The target was the Fe-S cluster assembly iron-binding protein IscA from Pseudonocardiaceae.

Target sequence: MLALTETAAEAISNILETNEMPEGSGLRIAATPNMAEEGLELSVAPNPAADDTVLEGGGAVIFLEPMAASALDDKVLDVERIPENESDGSGDEYRFAITPQSELQG

Starting antibody Fv, with heavy (HC) and light (LC) chains each numbered sequentially: VH: QVQLQQWGAGLLKPSETLSLTCAVYGGSLRNAVQSWIRQPPGKGLEWIGEINRYGSTNYNPSLKSRVTMSVDTSKNQFSLKVSSVTAADTAVYFCARSLWGQVGGRVWGKGTTVTVSS VL: QSVLTQPPSASGTPGQRVSISCSGSSSNIGGHEVWWYQQLPGTAPKLLIFIDKLRPSGVPDRFSGSKSGTSASLAISGLRSEDEADYYCAARDSSLNAEVFGTGTKVTVL

Computed backbone of the complex, before any changes:
Amino acid sequence: MLALTETAAEAISNILETNEMPEGSGLRIAATPNMAEEGLELSVAPNPAADDTVLEGGGAVIFLEPMAASALDDKVLDVERIPENESDGSGDEYRFAITPQSELQG
Amino acid sequence: QVQLQQWGAGLLKPSETLSLTCAVYGGSLRNAVQSWIRQPPGKGLEWIGEINRYGSTNYNPSLKSRVTMSVDTSKNQFSLKVSSVTAADTAVYFCARSLWGQVGGRVWGKGTTVTVSS
Amino acid sequence: QSVLTQPPSASGTPGQRVSISCSGSSSNIGGHEVWWYQQLPGTAPKLLIFIDKLRPSGVPDRFSGSKSGTSASLAISGLRSEDEADYYCAARDSSLNAEVFGTGTKVTVL
């Protein structure tokens, strides 16, 4: 099962709040990117798709498309926050990273 | 779908400044990192650097003293300058845009061939 | 400058399996996702494998990626003439705060 760092959970919560998403919304991660972008598709969504796996932790909600759920099962989602020029945090940007789960879980 | 178009002068003399521009269509610069990657003839890929929409940069340490990147958010464009070029800077230069670090994917420009005459 | 080391070439006959190694360090492959690119002559690199082992839509399942410690590997099973290309691994390097590419492997189909 995909794990989240504390920092990643905070980032996802902030992304959902910044986009003014309703309660029950999450960050959707899919392994079927559009033709122009070859990677995981990350998007805010008001609810999961029918076959999505739902993860909750640290105030974050993630919806995993089935292929993404399988591929990320042994991974940790982490984030590097790239600060904006202003101190209010509203323009912060995020660099997500996928790392192996540590032996701390096993 | 995001597309990149790139342009700039393809023939330079030694000591000139290489200047290339890349435009992002069909997507914003938000949560994206813009990068330049080059490839000398018959050789491998070399990452030059990256820039976000606020102008914050990371450069390849071996090139850092000669490289400047910039971003124009009003035009959805970003640019590369390489000063004091030599024949070693002859390469195909690709712009690229990565979303959410690279986890959200990367789109490549088609490349611009830059030749530095001897 | 490349920080990730690949063999300069690999070859096989149609139908064979070819493997390409990619050796790095704890600051890159050991702590970060590995990407693999296929590059046909005269084109931009095309993503083949991302996040160590995921295939983008449209990439055949005969391409597979793996990672162990500070090394990664790309395997091509059922080798075909259209697989003749250059292959590069890539990862972020936290000590350089930069992206690093492998030295590249030219695959030849005999």

No binder was made or assayed; all structures and binding effects are predictions.

## Mutant 1

HC G101F+G104S replaced two CDR-H3 glycines. HC Gly101 grazed target Tyr94, Arg95 and Phe96, and HC Gly104 grazed target Glu37, Gly39, Leu40 and Leu42. Carrying both mutations, the binder was predicted to attach far less firmly than the starting design. No reliable pose emerged, suggesting that the loop lacked room for one or both side chains.

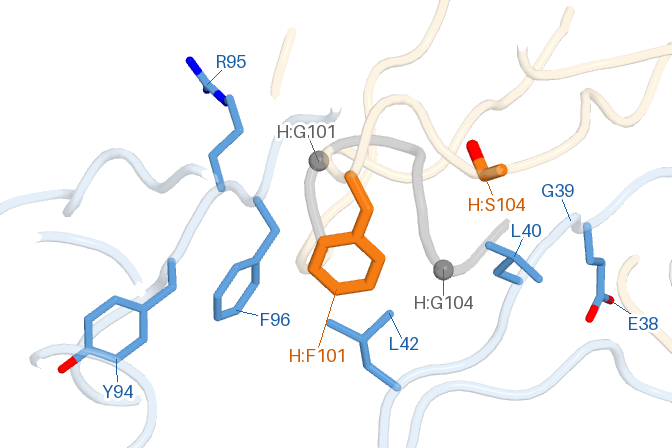
HC G101F+G104S (old side chains gray, new orange) beside target Glu38 to Leu40, Leu42 and Tyr94 to Phe96 (blue). The close-ups each come from a single predicted structure, whose polar contacts are dashed; the description keeps to bonds found in a majority of the models.

## Mutant 2

In CDR-H2, HC E50W+R53Y replaced residues that formed salt bridges with target Arg95 and Glu93, respectively. With this pair, predicted binding weakened sharply. The complex could not be modelled confidently, plausibly because neutral aromatics could not reproduce either charge pair.

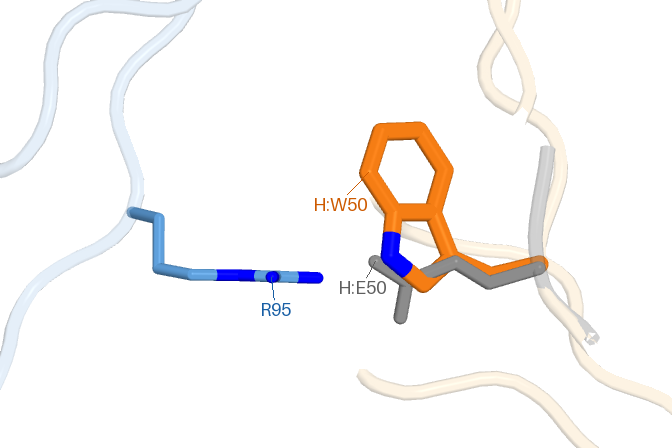
HC E50W, laid onto the earlier pose, beside target Arg95.

## Mutant 3

HC R30Q+V33A altered CDR-H1, where HC Arg30 brushed target Thr18, Ser90 and Glu93, and HC Val33 brushed target Arg95. The prediction read as a probable gain in affinity, making this the best design so far. HC Gln30 and HC Ala33 only skimmed target Glu93 and Arg95, respectively, so the contacts did not explain the gain.

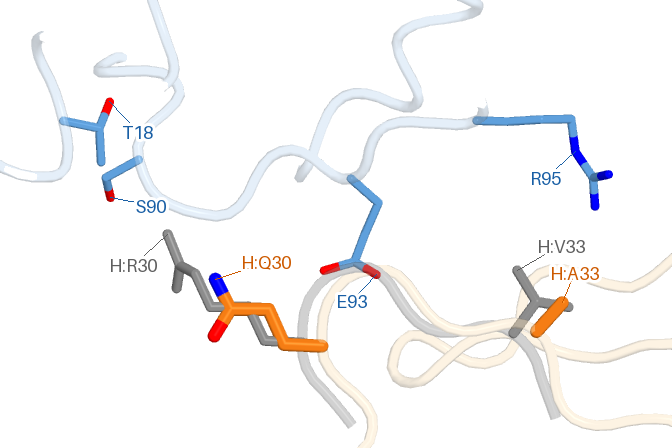
HC R30Q+V33A with target Thr18, Ser90, Glu93 and Arg95.

## Mutant 4

HC G104P changed a glycine in light contact with target Gly39 and Leu40. Under this mutation, computed affinity went down steeply. No dependable pose was found; the loop probably needed glycine's small size or backbone freedom, both of which proline removes.

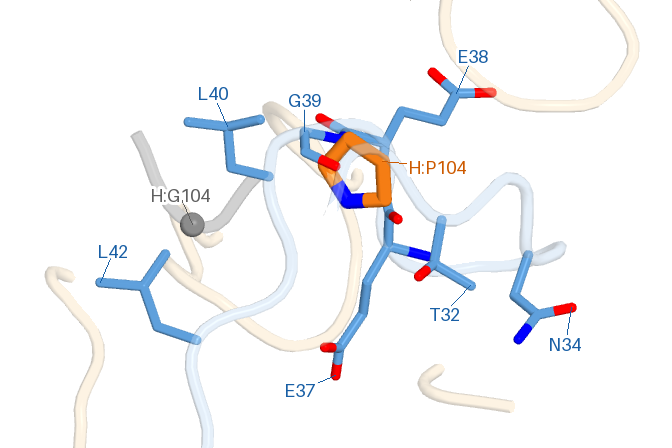
HC G104P, laid onto the earlier pose, near target Glu37 to Leu40 and Leu42.

## Mutant 5

HC W100M+G105K altered CDR-H3. HC Trp100 rested against target Leu42, Tyr94 and Phe96, sharing a backbone hydrogen bond with the last, while HC Gly105 grazed target Glu38 and Gly39. Carrying the pair, the binder was expected to hold far less firmly. Its placement was uncertain, and either lost aromatic packing or crowding by lysine could have been responsible.

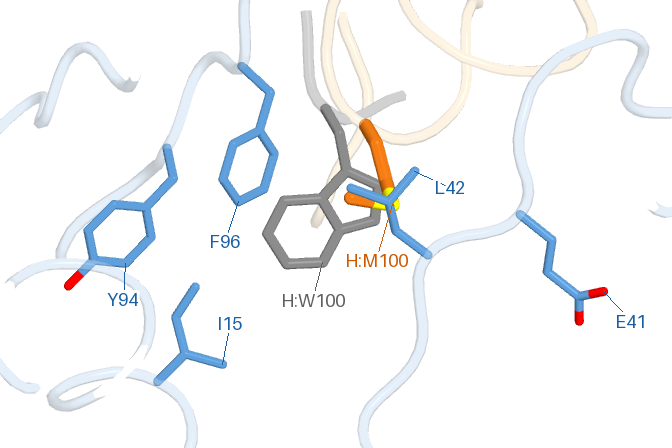
HC W100M, laid onto the earlier pose, among target Ile15, Glu41, Leu42, Tyr94 and Phe96.

## Mutant 6

LC F50T+I51L changed a framework phenylalanine lying against target Gly39 and Leu40 and a CDR-L2 isoleucine touching target Leu40 and Ile98. With these mutations, modelled binding weakened. LC Leu51 kept both partners, whereas LC Thr50 made no lasting contact, pointing tentatively to the missing ring.

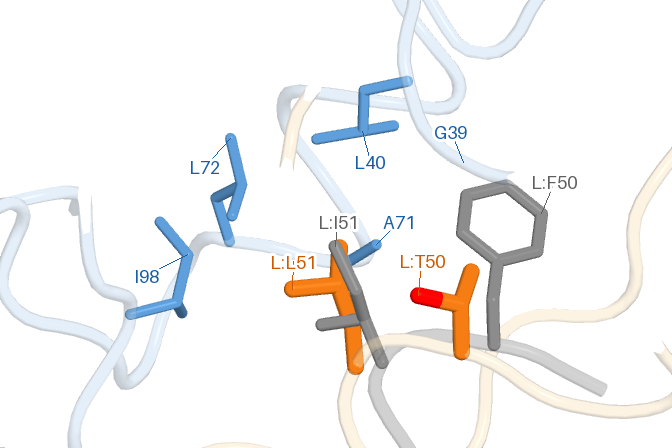
LC F50T+I51L with target Gly39, Leu40, Ala71, Leu72 and Ile98.

## Mutant 7

HC V103L changed a CDR-H3 valine that shared a backbone hydrogen bond with target Leu40 and nestled against target Leu42, Phe96 and Ile98. The computed result was a likely gain in affinity, and the mutation was carried forward. HC Leu103 kept those contacts and reached target Leu77, perhaps filling the hydrophobic site more fully. HC Gln102 also gained contacts along target Phe96 to Ile98, although HC Tyr54 lost its packing against target Gly91.

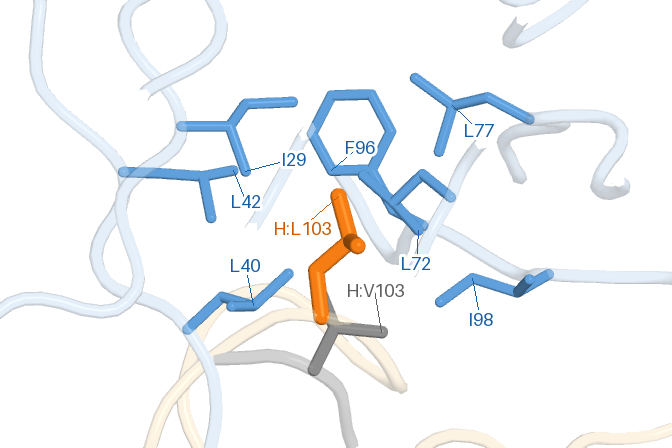
HC V103L among target Leu40, Leu42, Leu77, Phe96 and Ile98.

## Mutant 8

HC R106Y replaced a CDR-H3 arginine that lay against target Glu38 and bonded to it backbone to backbone. Under this mutation, predicted affinity fell far below that of the best design so far. The pose shifted, leaving HC Tyr106 just brushing target Glu37. CDR-H3 also lost packing against target Tyr94 and Leu77 and a backbone bond to target Leu40, which apparently outweighed new contacts from LC Glu33 to target Lys75 and Ile98.

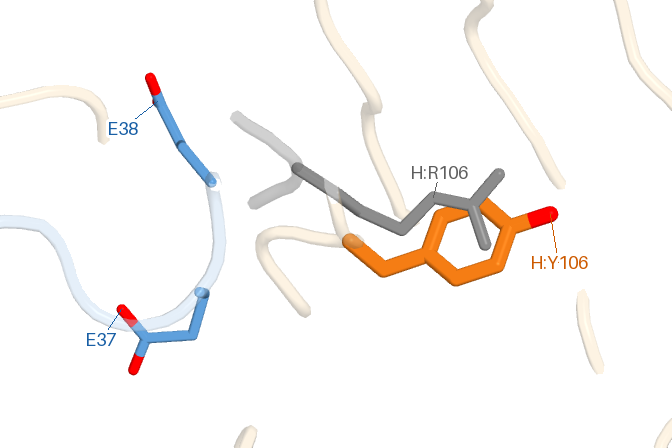
HC R106Y beside target Glu37 and Glu38.

## Mutant 9

HC G101F+G104S recurred in the updated background, where HC Gly101 skimmed target Arg95 and Phe96, and HC Gly104 skimmed target Glu38 to Leu40. Carrying these mutations, the binder was predicted to attach much less firmly. Again no trustworthy pose emerged, consistent with a tightly fitted loop.

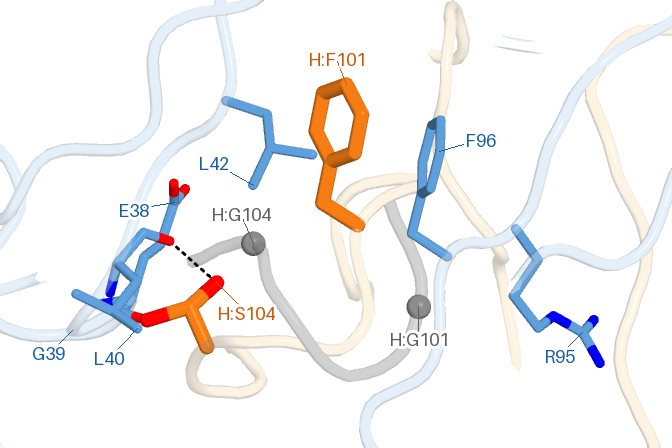
HC G101F+G104S with target Glu38 to Leu40, Leu42, Arg95 and Phe96.

## Mutant 10

LC E33D+I51F shortened a CDR-L1 glutamate that grazed target Ile98 and enlarged the isoleucine touching target Leu40, Leu72 and Ile98. With both changes, computed binding weakened. LC Asp33 made no persistent contact, while LC Phe51 added target Ala71. Elsewhere, contacts formed with target Glu37 and Glu38, but HC Gly105 lost its backbone bond to target Leu40, hinting at a less favorable seating of CDR-H3.

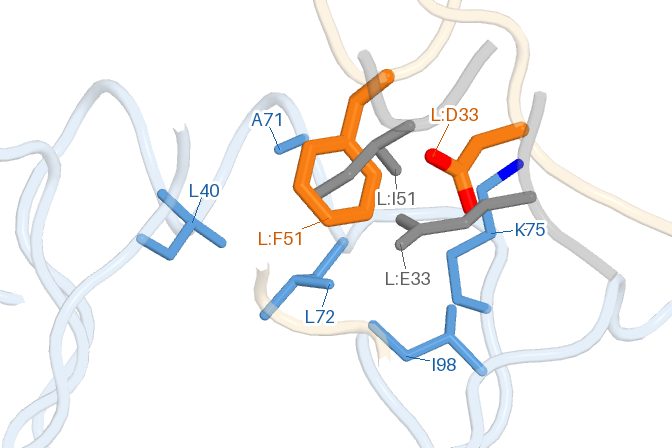
LC E33D+I51F with target Leu40, Ala71, Leu72, Lys75 and Ile98.

## Mutant 11

HC Q34F replaced a CDR-H1 glutamine with no stable target contact. The prediction indicated a probable gain in affinity, and the mutation was kept. HC Phe34 also stayed off the target, but HC Arg97 gained a salt bridge with target Glu37. The ring may have acted indirectly, by improving packing within the antibody.

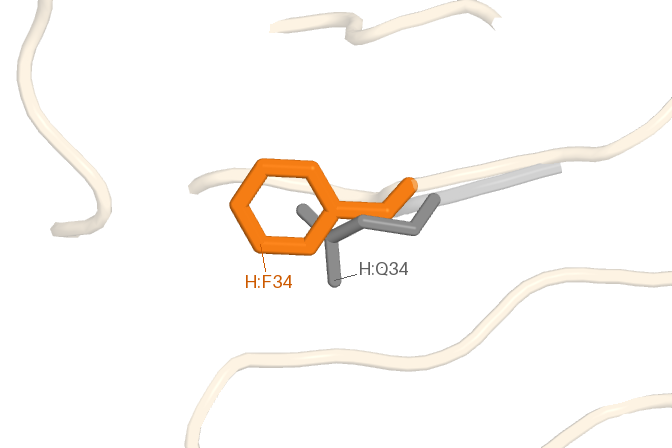
HC Q34F, with no target residue near enough to draw.

## Mutant 12

HC R97K exchanged the CDR-H3 arginine paired with target Glu37 for another cation. Under this mutation, modelled affinity went down. HC Lys97 did not hold the bridge, and three binder residues lost hydrogen bonds to target Glu38, although the LC gained contacts with target Pro33 and Ala36. Arginine's longer reach and broader charged group probably mattered.

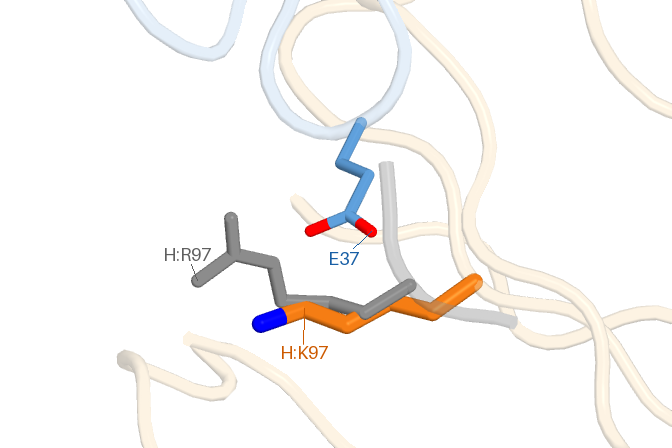
HC R97K beside target Glu37.

## Mutant 13

HC W100L replaced the tryptophan that sat against target Ile15, Leu42, Tyr94 and Phe96 and bonded to the backbone of the last. Carrying leucine there, the binder was expected to attach far less firmly. No reliable complex was obtained, suggesting that a smaller hydrophobe could not substitute for the broad indole ring.

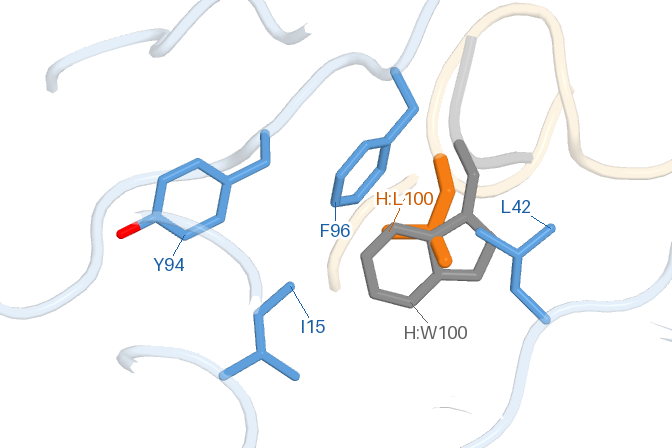
HC W100L among target Ile15, Leu42, Tyr94 and Phe96.

## Mutant 14

LC E33F+R92E changed the glutamate brushing target Ile98 and a CDR-L3 arginine close to the like-charged target Arg95. With this pair, predicted binding weakened greatly. LC Phe33 lay against target Leu72, Lys75 and Ile98, while LC Glu92 only grazed target Arg95, forming no salt bridge. These contacts did not account for so large a loss.

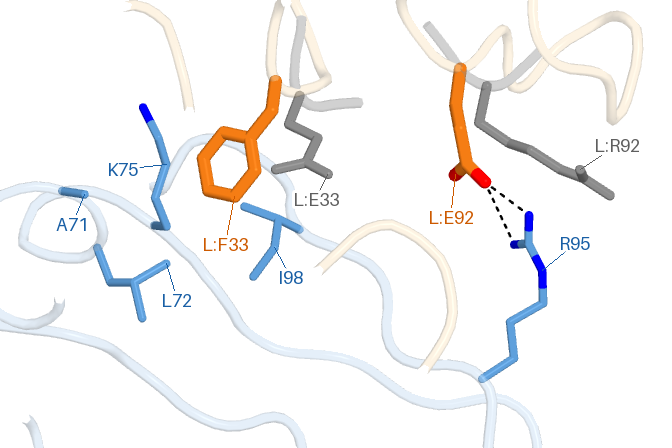
LC E33F+R92E with target Ala71, Leu72, Lys75, Arg95 and Ile98.

## Mutant 15

HC L103V + LC R92F altered both chains. HC Leu103 touched target Leu42, Leu77, Phe96 and Ile98 and bonded to the target Leu40 backbone; LC Arg92 still faced target Arg95. The computed result read as a probable gain in affinity, and both mutations were retained. HC Val103 gave up target Leu42 and Leu77, while LC Phe92 settled against target Arg95. HC Tyr54 regained target Gly91, and HC Trp100 bonded to the target Leu42 backbone. Since leucine had earlier outperformed valine, trading charge repulsion for a possible cation–π interaction was a plausible explanation, though LC R92F was never tried alone.

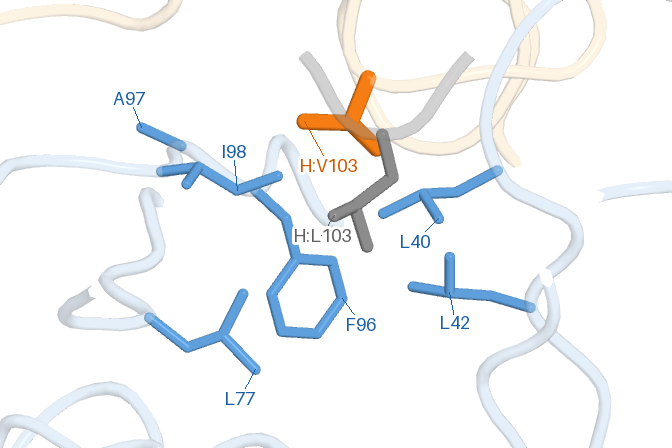
HC L103V among target Leu40, Leu42, Leu77 and Phe96 to Ile98.

## Mutant 16

HC L99Y+Q102Y replaced CDR-H3 residues in marginal contact with target Glu37 and Arg95, respectively. Under these mutations, predicted affinity dropped sharply. The binder could not be placed with confidence, possibly because the added bulk distorted the loop.

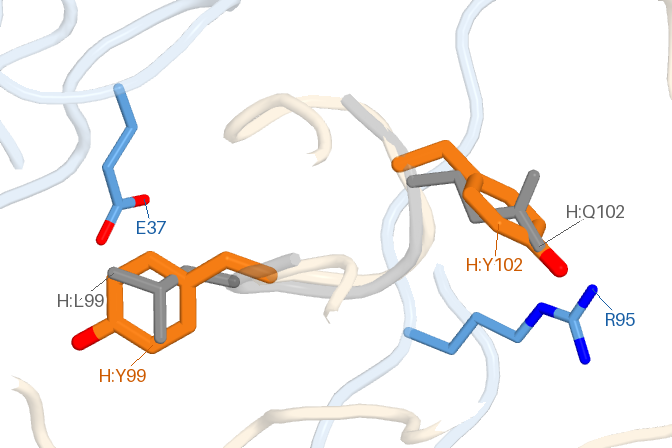
HC L99Y+Q102Y beside target Glu37 and Arg95.

## Final design and target preferences

Mutant 15 was the best overall and was predicted to bind far better than the start. It carried HC R30Q+V33A+Q34F and LC R92F, with HC position 103 back at valine.

Final sequence: VH: QVQLQQWGAGLLKPSETLSLTCAVYGGSLQNAAFSWIRQPPGKGLEWIGEINRYGSTNYNPSLKSRVTMSVDTSKNQFSLKVSSVTAADTAVYFCARSLWGQVGGRVWGKGTTVTVSS VL: QSVLTQPPSASGTPGQRVSISCSGSSSNIGGHEVWWYQQLPGTAPKLLIFIDKLRPSGVPDRFSGSKSGTSASLAISGLRSEDEADYYCAAFDSSLNAEVFGTGTKVTVL

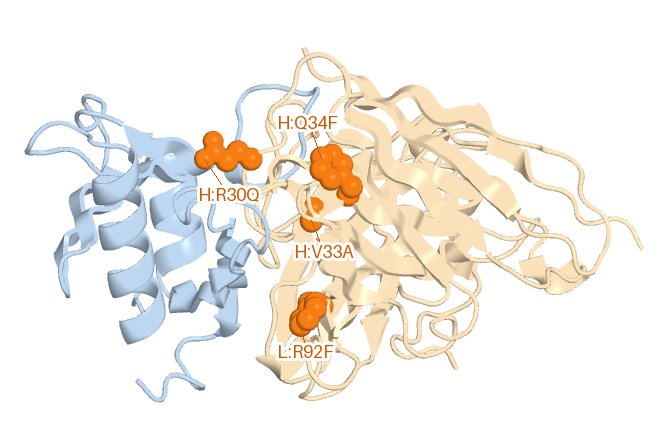
The final complex, with the target pale blue, the binder pale orange and side chains differing from the start as orange spheres.

The predictions favored a CDR-H3 that hydrogen-bonded to the backbone of target Glu38, Leu40 and Phe96. Its hydrophobic anchors were HC Trp100, against target Ile15, Leu42, Tyr94 and Phe96, and an aliphatic residue at HC 103, where leucine did better in the only isolated comparison. LC Phe50 and LC Ile51 extended this nonpolar surface over target Leu40.

Around that core, the models favored complementary charges: HC Glu50, HC Arg53, HC Arg97 and LC Asp52 paired with target Arg95, Glu93, Glu37 and Lys75, respectively, although the last pair was never varied. Phenylalanine was favored at HC 34 and, within a double mutation, at LC 92, as were glutamine and alanine together at HC 30 and 33.

The predictions argued against shrinking HC Trp100 or introducing lysine at HC 97, proline at HC 104 or tyrosine at HC 106. They also disfavored the combinations that enlarged the CDR-H3 glycines or put tyrosines at HC 99 and 102, removed the CDR-H2 salt bridges, or replaced LC Glu33, Phe50 or Ile51.